The target is FAD synthase (ribL) from Halorubrum lacusprofundi.

Target sequence: MTRVVAQGTFDLLHPGHVHYLEDAATYGDELHAIVARRTNVTHKPAPILCAEQRRDMVAALTAVDEAHLGHPEDVFVPIQRLDPDVIVLGFDQHHDEADIAAALAERGIDCRVERASGRDPRYEDELLSSGDIVDRILKQRGSDCDGAREGQR

Starting antibody Fv, with each chain numbered sequentially: VH: EVQLVQSGAEVKKPGESLKISCKGSGYSFTTYWIGWVRQMPGKGLEWMGFIFPQDSDTKYSPSFQGQVTISADKSISTAYLQWSSLKASDTAMYYCAKPWRFGDRQPFDYWGQGTLVTVSS VL: DIVMTQSPDSLAVSLGERATINCKSSQSILFSSKNKNYLAWYQQKPGQPPKLLIYWASTLESGVPDRFSGSGSGTDFTLTISSLQAEDVAVYYCQQYIRLPHTFGQGTKVEIK

The two are predicted to dock like this:
Amino acid sequence: MTRVVAQGTFDLLHPGHVHYLEDAATYGDELHAIVARRTNVTHKPAPILCAEQRRDMVAALTAVDEAHLGHPEDVFVPIQRLDPDVIVLGFDQHHDEADIAAALAERGIDCRVERASGRDPRYEDELLSSGDIVDRILKQRGSDCDGAREGQR
Amino acid sequence: EVQLVQSGAEVKKPGESLKISCKGSGYSFTTYWIGWVRQMPGKGLEWMGFIFPQDSDTKYSPSFQGQVTISADKSISTAYLQWSSLKASDTAMYYCAKPWRFGDRQPFDYWGQGTLVTVSS
Amino acid sequence: DIVMTQSPDSLAVSLGERATINCKSSQSILFSSKNKNYLAWYQQKPGQPPKLLIYWASTLESGVPDRFSGSGSGTDFTLTISSLQAEDVAVYYCQQYIRLPHTFGQGTKVEIK
Repeated sequence: MTRVVAQGTFDLLHPGHVHYLEDAATYGDELHAIVARRTNVTHKPAPILCAEQRRDMVAALTAVDEAHLGHPEDVFVPIQRLDPDVIVLGFDQHHDEADIAAALAERGIDCRVERASGRDPRYEDELLSSGDIVDRILKQRGSDCDGAREGQR
Repeated sequence: EVQLVQSGAEVKKPGESLKISCKGSGYSFTTYWIGWVRQMPGKGLEWMGFIFPQDSDTKYSPSFQGQVTISADKSISTAYLQWSSLKASDTAMYYCAKPWRFGDRQPFDYWGQGTLVTVSS
Repeated sequence: DIVMTQSPDSLAVSLGERATINCKSSQSILFSSKNKNYLAWYQQKPGQPPKLLIYWASTLESGVPDRFSGSGSGTDFTLTISSLQAEDVAVYYCQQYIRLPHTFGQGTKVEIK
């Protein structure tokens, strides 16, 4: 039974997240998703949703067999616990496959590193990032005192 | 040396609570799963579940889900098996066991000495 | 769940003779990409915890006498004791550990004939 791990913030879920997890699932029989803790998201704005809620939302996706919280101090703790056969990086994650593979080998984890494909937009006005969703919300609702609700018409 | 030392034998009545312990030493306690195995009198071995002490991730056999609680206190290298309300059918030997390496797809290479739990009215 | 079935339930063997224990799984426990069978054999003597003898179906655990051997693949596995000694009187269990829940065979009791 091939175990696959995917890892990400998974804040406001969007079709890019679903594609990533669906593509990751094709690498094996079980897909485990690791949801990053807020303290480990240092390269972008802090997530809107708490880690437990993000995990629960990811766990509900058909492609995901189990969702896990990341470790607050050491990102390799859940990876050691799971001892996966494949880790699938997100399409545009900045990590180097070779560096991740070397770190895994140093820890005795016999694990292949792959990278998921990207997702092209399929619909007009489709939002494929949590940042784009936040920007849309701020543009439409950023001053509640001014607030006509566009979607209610 | 690797050692798993379990708490002593218990004699209990139905409806009582119980928490038995397994203390690990001689290895990195927090980076290995630690499991519980039941052996009913004259019967074989049954995997009950295990816990990863570093982050307390816990898995149960479907037969034991909701019947027992597995926990750990990593600060004292100790795992626990707990019943809120014992039944006579809980009479058995209970072993803790450690896998031979990290990850959950491993055989058990070290076992505790066992804790005999007897539940009778 | 993967069901592990051992045969026979008990076995009486003369001292110095060969003992053979079979274990069958309800599903393949071969992890084909790593070419490993996730099967272990344990020995349990009266009043003692189980002791790991063999893992990956055929690899002897450190300190186990070489009269013990394991063989088989996929769903059919065998533990062999080539020359039974008095200290080998025990119950033997197979176990799969490829997926949760980990399951044991029902055990095979080995006695001196």

All structures here, and every verdict on whether an edit helps or harms binding, come from computation rather than measurement.

## Variant 1: light-chain F31H

Light-chain F31, in CDR-L1, rests against target M1, T2 and D85. With histidine in its place, predicted binding is essentially unchanged, and the edit is not kept.

The histidine touches the same residues and adds hydrogen bonds to target D85 and the M1 backbone. These bonds may only repay the cost of removing water from a more polar ring.

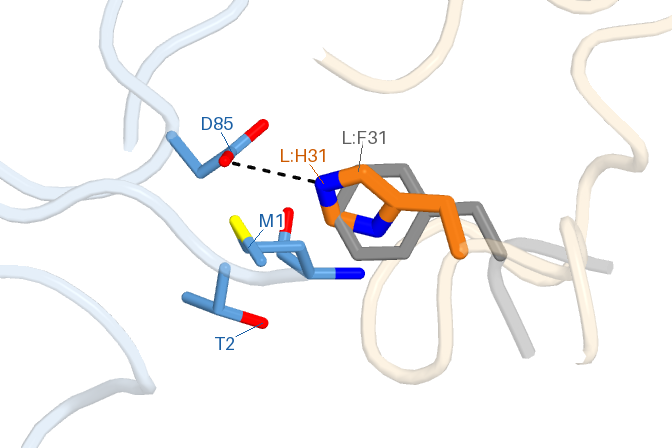
Light-chain F31H, with the old side chain in gray, the new one in orange, and target M1, T2 and D85 in blue. Only one of the repeated predictions is pictured each time, with dashes for its possible hydrogen bonds; only those that persist from model to model count as bonds in the text.

## Variant 2: heavy-chain R105M

In CDR-H3, heavy-chain R105 forms a salt bridge with target D85 and hydrogen bonds to the backbone of target M1 and D83, although it lies near the positive target R3. The methionine variant ranks lower, so arginine stays.

The resulting complex cannot be modelled reliably. Methionine is long but has neither charge nor side-chain hydrogen-bond donors, which suggests that arginine's polar contacts outweigh any repulsion from target R3.

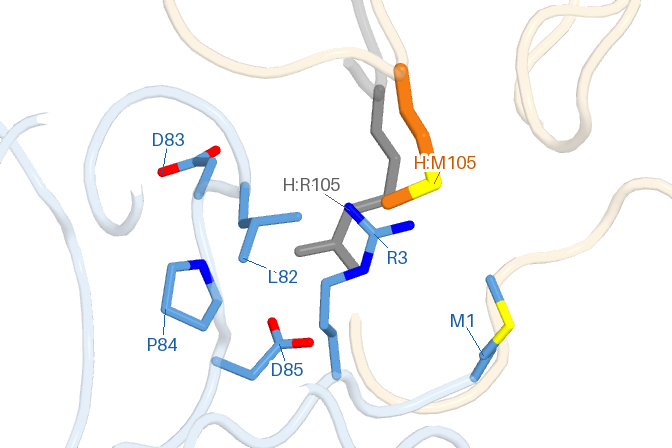
Heavy-chain R105M beside target M1, R3 and L82 through D85.

## Variant 3: heavy-chain K59H

Heavy-chain K59, in CDR-H2, pairs with the negative charge of target E66. Histidine here is predicted to weaken binding and is not adopted.

Its placement is uncertain, but a shorter, mostly neutral side chain would probably fail to sustain the salt bridge.

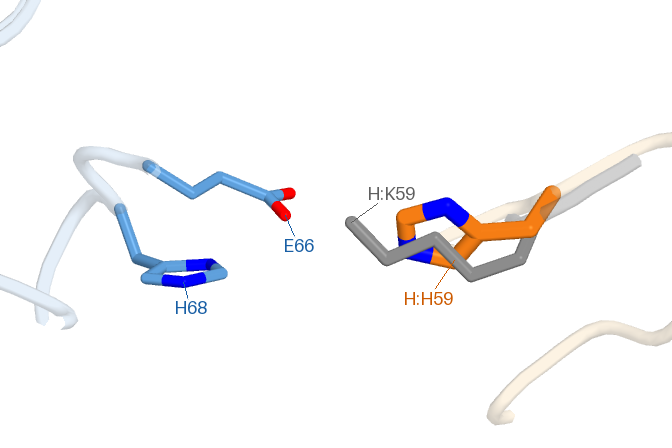
Heavy-chain K59H with target E66 and H68.

## Variant 4: heavy-chain K59R

The same lysine, salt-bridged to target E66, now becomes arginine. Predicted affinity is higher, and this variant becomes the parent.

Heavy-chain R59 preserves the bridge despite coming near the like-charged target R81. Taken with the histidine result, this points to a preference for a long, positive side chain, with arginine's broad guanidinium group perhaps meeting the carboxylate more favorably.

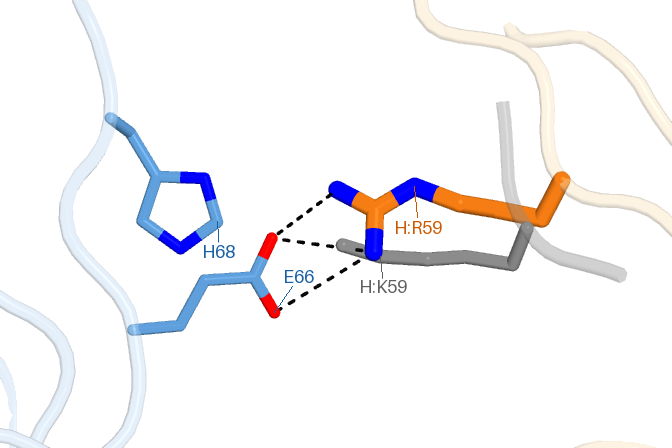
Heavy-chain K59R with target E66 and H68.

## Variant 5: heavy-chain T31S

Heavy-chain T31, in CDR-H1, lies against target Q80, and changing it to serine removes a methyl group. Predicted binding is sharply reduced, so the parent keeps threonine.

No dependable binding geometry emerges. The methyl may support packing against target Q80 or help shape the loop, but the contact alone does not explain so large a loss.

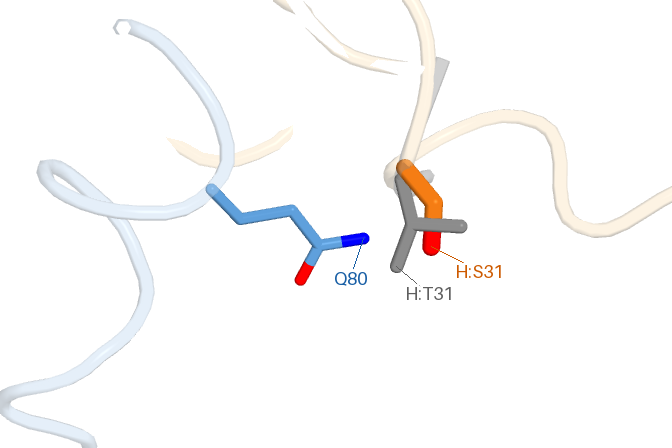
Heavy-chain T31S next to target Q80.

## Variant 6: light-chain F31Y

Tyrosine adds a hydroxyl to light-chain F31, the ring that contacts target M1, T2 and D85. The variant ranks slightly higher and is carried forward.

The ring still meets target M1 and D85 and now hydrogen-bonds to the latter. Light-chain S32 and S33 gain bonds to the target M1 backbone, while heavy-chain R105 loses its own. Histidine also bonded to target D85 without benefit, so the small gain may reflect how the whole loop settles.

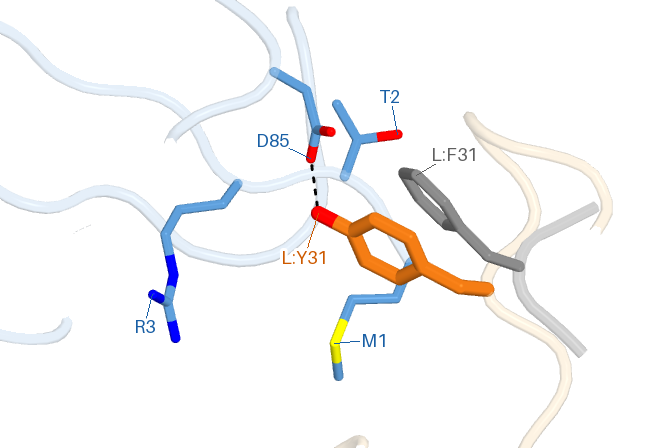
Light-chain F31Y among target M1, T2, R3 and D85.

## Variant 7: heavy-chain Q106H

Heavy-chain Q106, in CDR-H3, only grazes target D83. Substituting histidine leaves predicted affinity about level, and the parent stands.

Histidine's contact with target D83 is just as marginal, which likely accounts for the result. A backbone hydrogen bond between heavy-chain D104 and target R81 disappears at no evident cost.

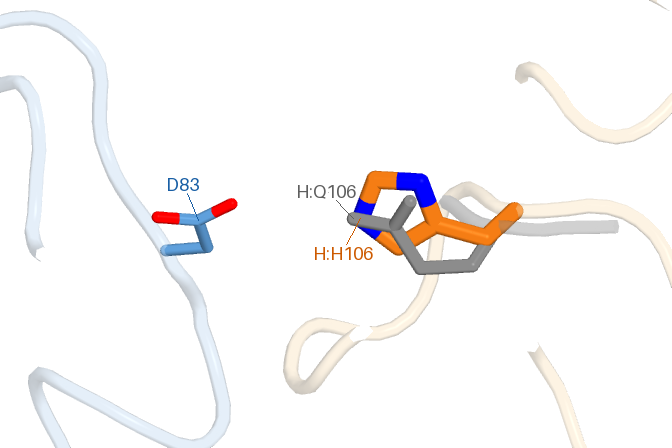
Heavy-chain Q106H near target D83.

## Variant 8: heavy-chain Q106W

The same glutamine at the edge of target D83 is exchanged for the much larger tryptophan. This variant ranks alongside the parent and does not replace it.

Tryptophan donates a hydrogen bond to target D83. However, heavy-chain R101 loses its salt bridge to that residue, and heavy-chain D104 loses its backbone bond to target R81. The gains and losses may cancel.

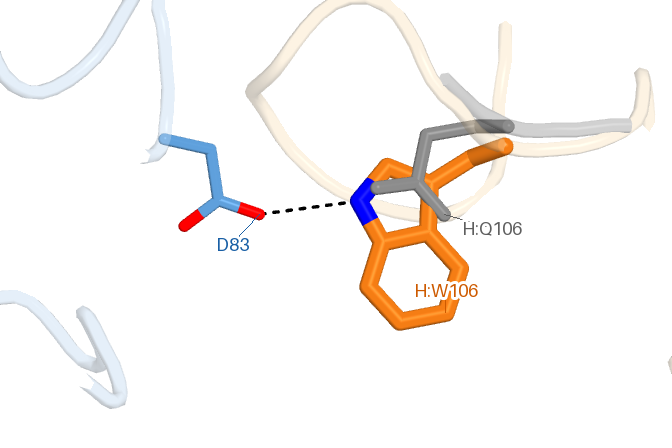
Heavy-chain Q106W near target D83.

## Variant 9: light-chain S32V

Light-chain S32, in CDR-L1, hydrogen-bonds to the backbone of target M1. Valine makes little difference to predicted binding, and serine is retained.

Valine gives up the bond and merely brushes target M1, while light-chain S33 gains a hydrogen bond to target T2. Either the original bond contributes little or the neighbor compensates.

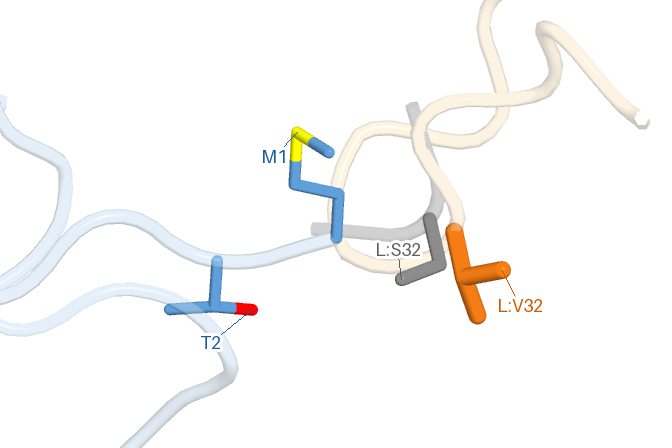
Light-chain S32V beside target M1 and T2.

## Variant 10: heavy-chain Q106Y

Heavy-chain Q106, still in faint contact with target D83, is changed to tyrosine. The edit is predicted to strengthen binding and joins the parent.

Tyrosine hydrogen-bonds to target D83, as tryptophan did, but without the accompanying losses in CDR-H3. It plausibly places a donor farther out than glutamine or histidine can, while fitting more easily than an indole.

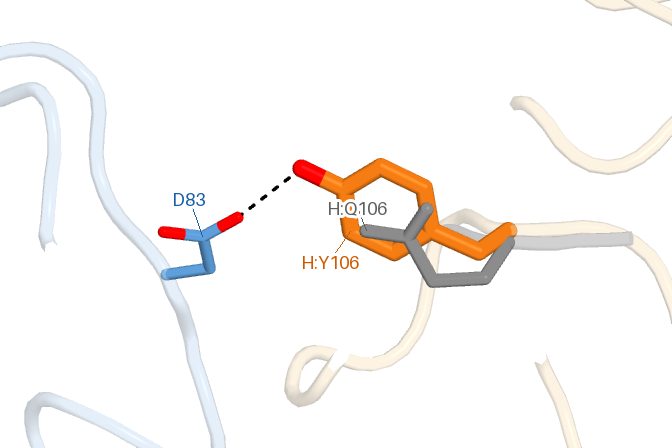
Heavy-chain Q106Y near target D83.

## Variant 11: heavy-chain Q54A

In CDR-H2, heavy-chain Q54 leans on V77 in a target helix. Trimming it to alanine improves predicted binding, giving a new parent.

Alanine keeps that contact and makes a backbone hydrogen bond to target H71. Heavy-chain F52 now reaches target V77 and Q80, and heavy-chain R105 regains its bond to the target M1 backbone. A small nonpolar residue probably suits the valine and lets the loop sit closer to the helix.

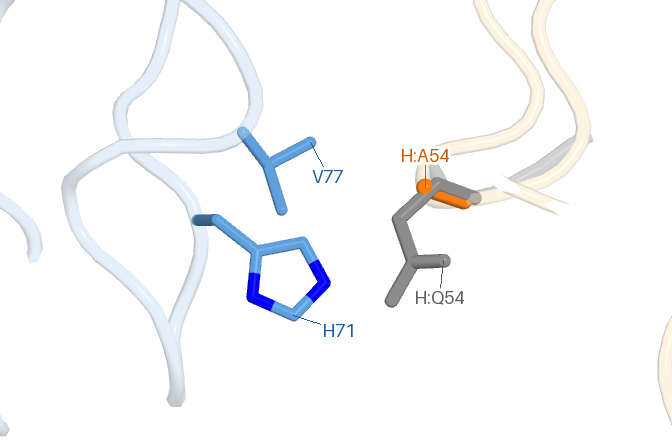
Heavy-chain Q54A with target H71 and V77.

## Variant 12: heavy-chain D55Y

Heavy-chain D55, also in CDR-H2, touches target V77 and forms a salt bridge with target R81. With tyrosine here, predicted affinity is far lower, and the edit is dropped.

The model gives no trustworthy arrangement for this complex. Tyrosine removes a negative charge beside target R81 and adds bulk where the loop meets the helix, and either could be responsible.

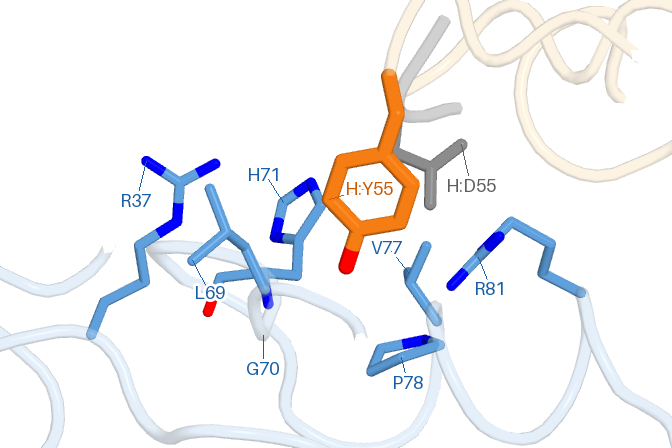
Heavy-chain D55Y amid target residues including H71, V77, P78 and R81.

## Variant 13: heavy-chain F102M

The ring of heavy-chain F102, in CDR-H3, nestles among target Q80, D83, G108 and I109. Methionine ranks far below the parent, so phenylalanine remains.

Of those contacts, only the one with target Q80 survives. Hydrophobicity alone seems insufficient, since a thin, flexible chain does not span this patch as a flat ring does.

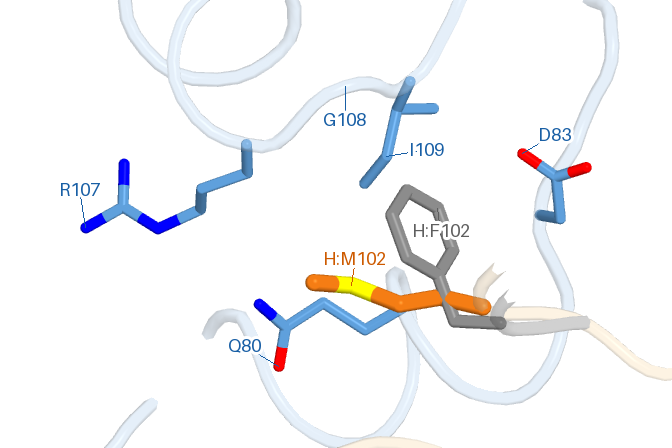
Heavy-chain F102M with target Q80, D83, R107, G108 and I109.

## Variant 14: light-chain Y31M

In the parent, light-chain Y31 covers target M1, T2 and D85, with hydrogen bonds to D85 and the M1 backbone. Predicted binding is about unchanged with methionine, and tyrosine is kept.

Methionine contacts only target M1, so this position appears tolerant, in keeping with the small differences among the rings. Heavy-chain A54 also loses its bond to target H71, and heavy-chain F52 its contact with target V77, suggesting that neither alone explains the benefit of heavy-chain Q54A.

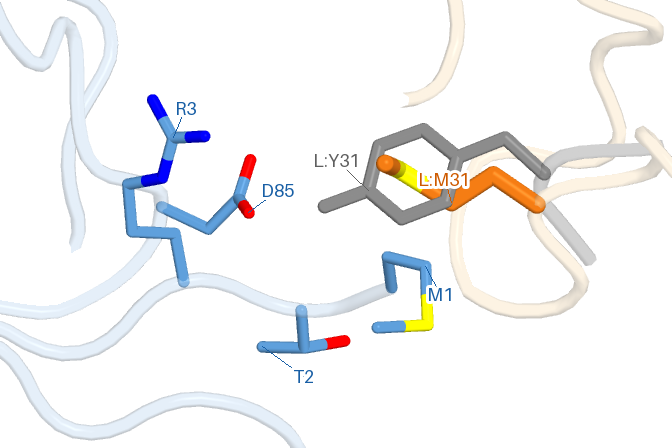
Light-chain Y31M among target M1, T2, R3 and D85.

## The best design and what the predictions favor

Variant 11 is the best overall and ranks far higher than the start. It carries heavy-chain Q54A/K59R/Q106Y and light-chain F31Y.

Final sequence: VH: EVQLVQSGAEVKKPGESLKISCKGSGYSFTTYWIGWVRQMPGKGLEWMGFIFPADSDTRYSPSFQGQVTISADKSISTAYLQWSSLKASDTAMYYCAKPWRFGDRYPFDYWGQGTLVTVSS VL: DIVMTQSPDSLAVSLGERATINCKSSQSILYSSKNKNYLAWYQQKPGQPPKLLIYWASTLESGVPDRFSGSGSGTDFTLTISSLQAEDVAVYYCQQYIRLPHTFGQGTKVEIK

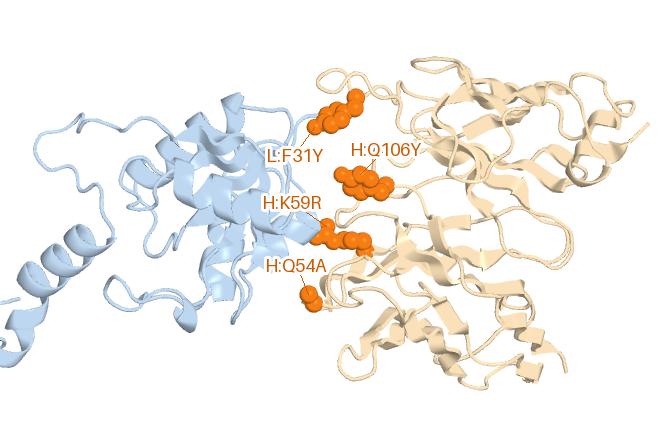
The whole final complex, with the target in pale blue, the binder in pale orange and the side chains that differ from the start as orange spheres.

In this confidently modelled interface, the heavy chain holds the sensitive positions. Around target R81, which is met by heavy-chain W33, F52, D55 and D57, the predictions favor keeping the compact acid at 55. They also favor a small residue at heavy-chain 54 against target V77, arginine at heavy-chain 59 for target E66, and threonine at heavy-chain 31.

In heavy-chain CDR-H3, they favor an aromatic ring at 102 for the patch between target Q80 and I109, arginine at 105 for target D85 and nearby backbone, and tyrosine at 106 for target D83. Light-chain 31 and 32 allow more freedom, with at most a slight preference for tyrosine at 31.

The predictions argue against neutralizing heavy-chain 55, 59 or 105, trading the ring at heavy-chain 102 for a flexible chain, or trimming heavy-chain T31. An added hydrogen bond does not by itself raise predicted affinity, so it is best weighed against what shifts around it.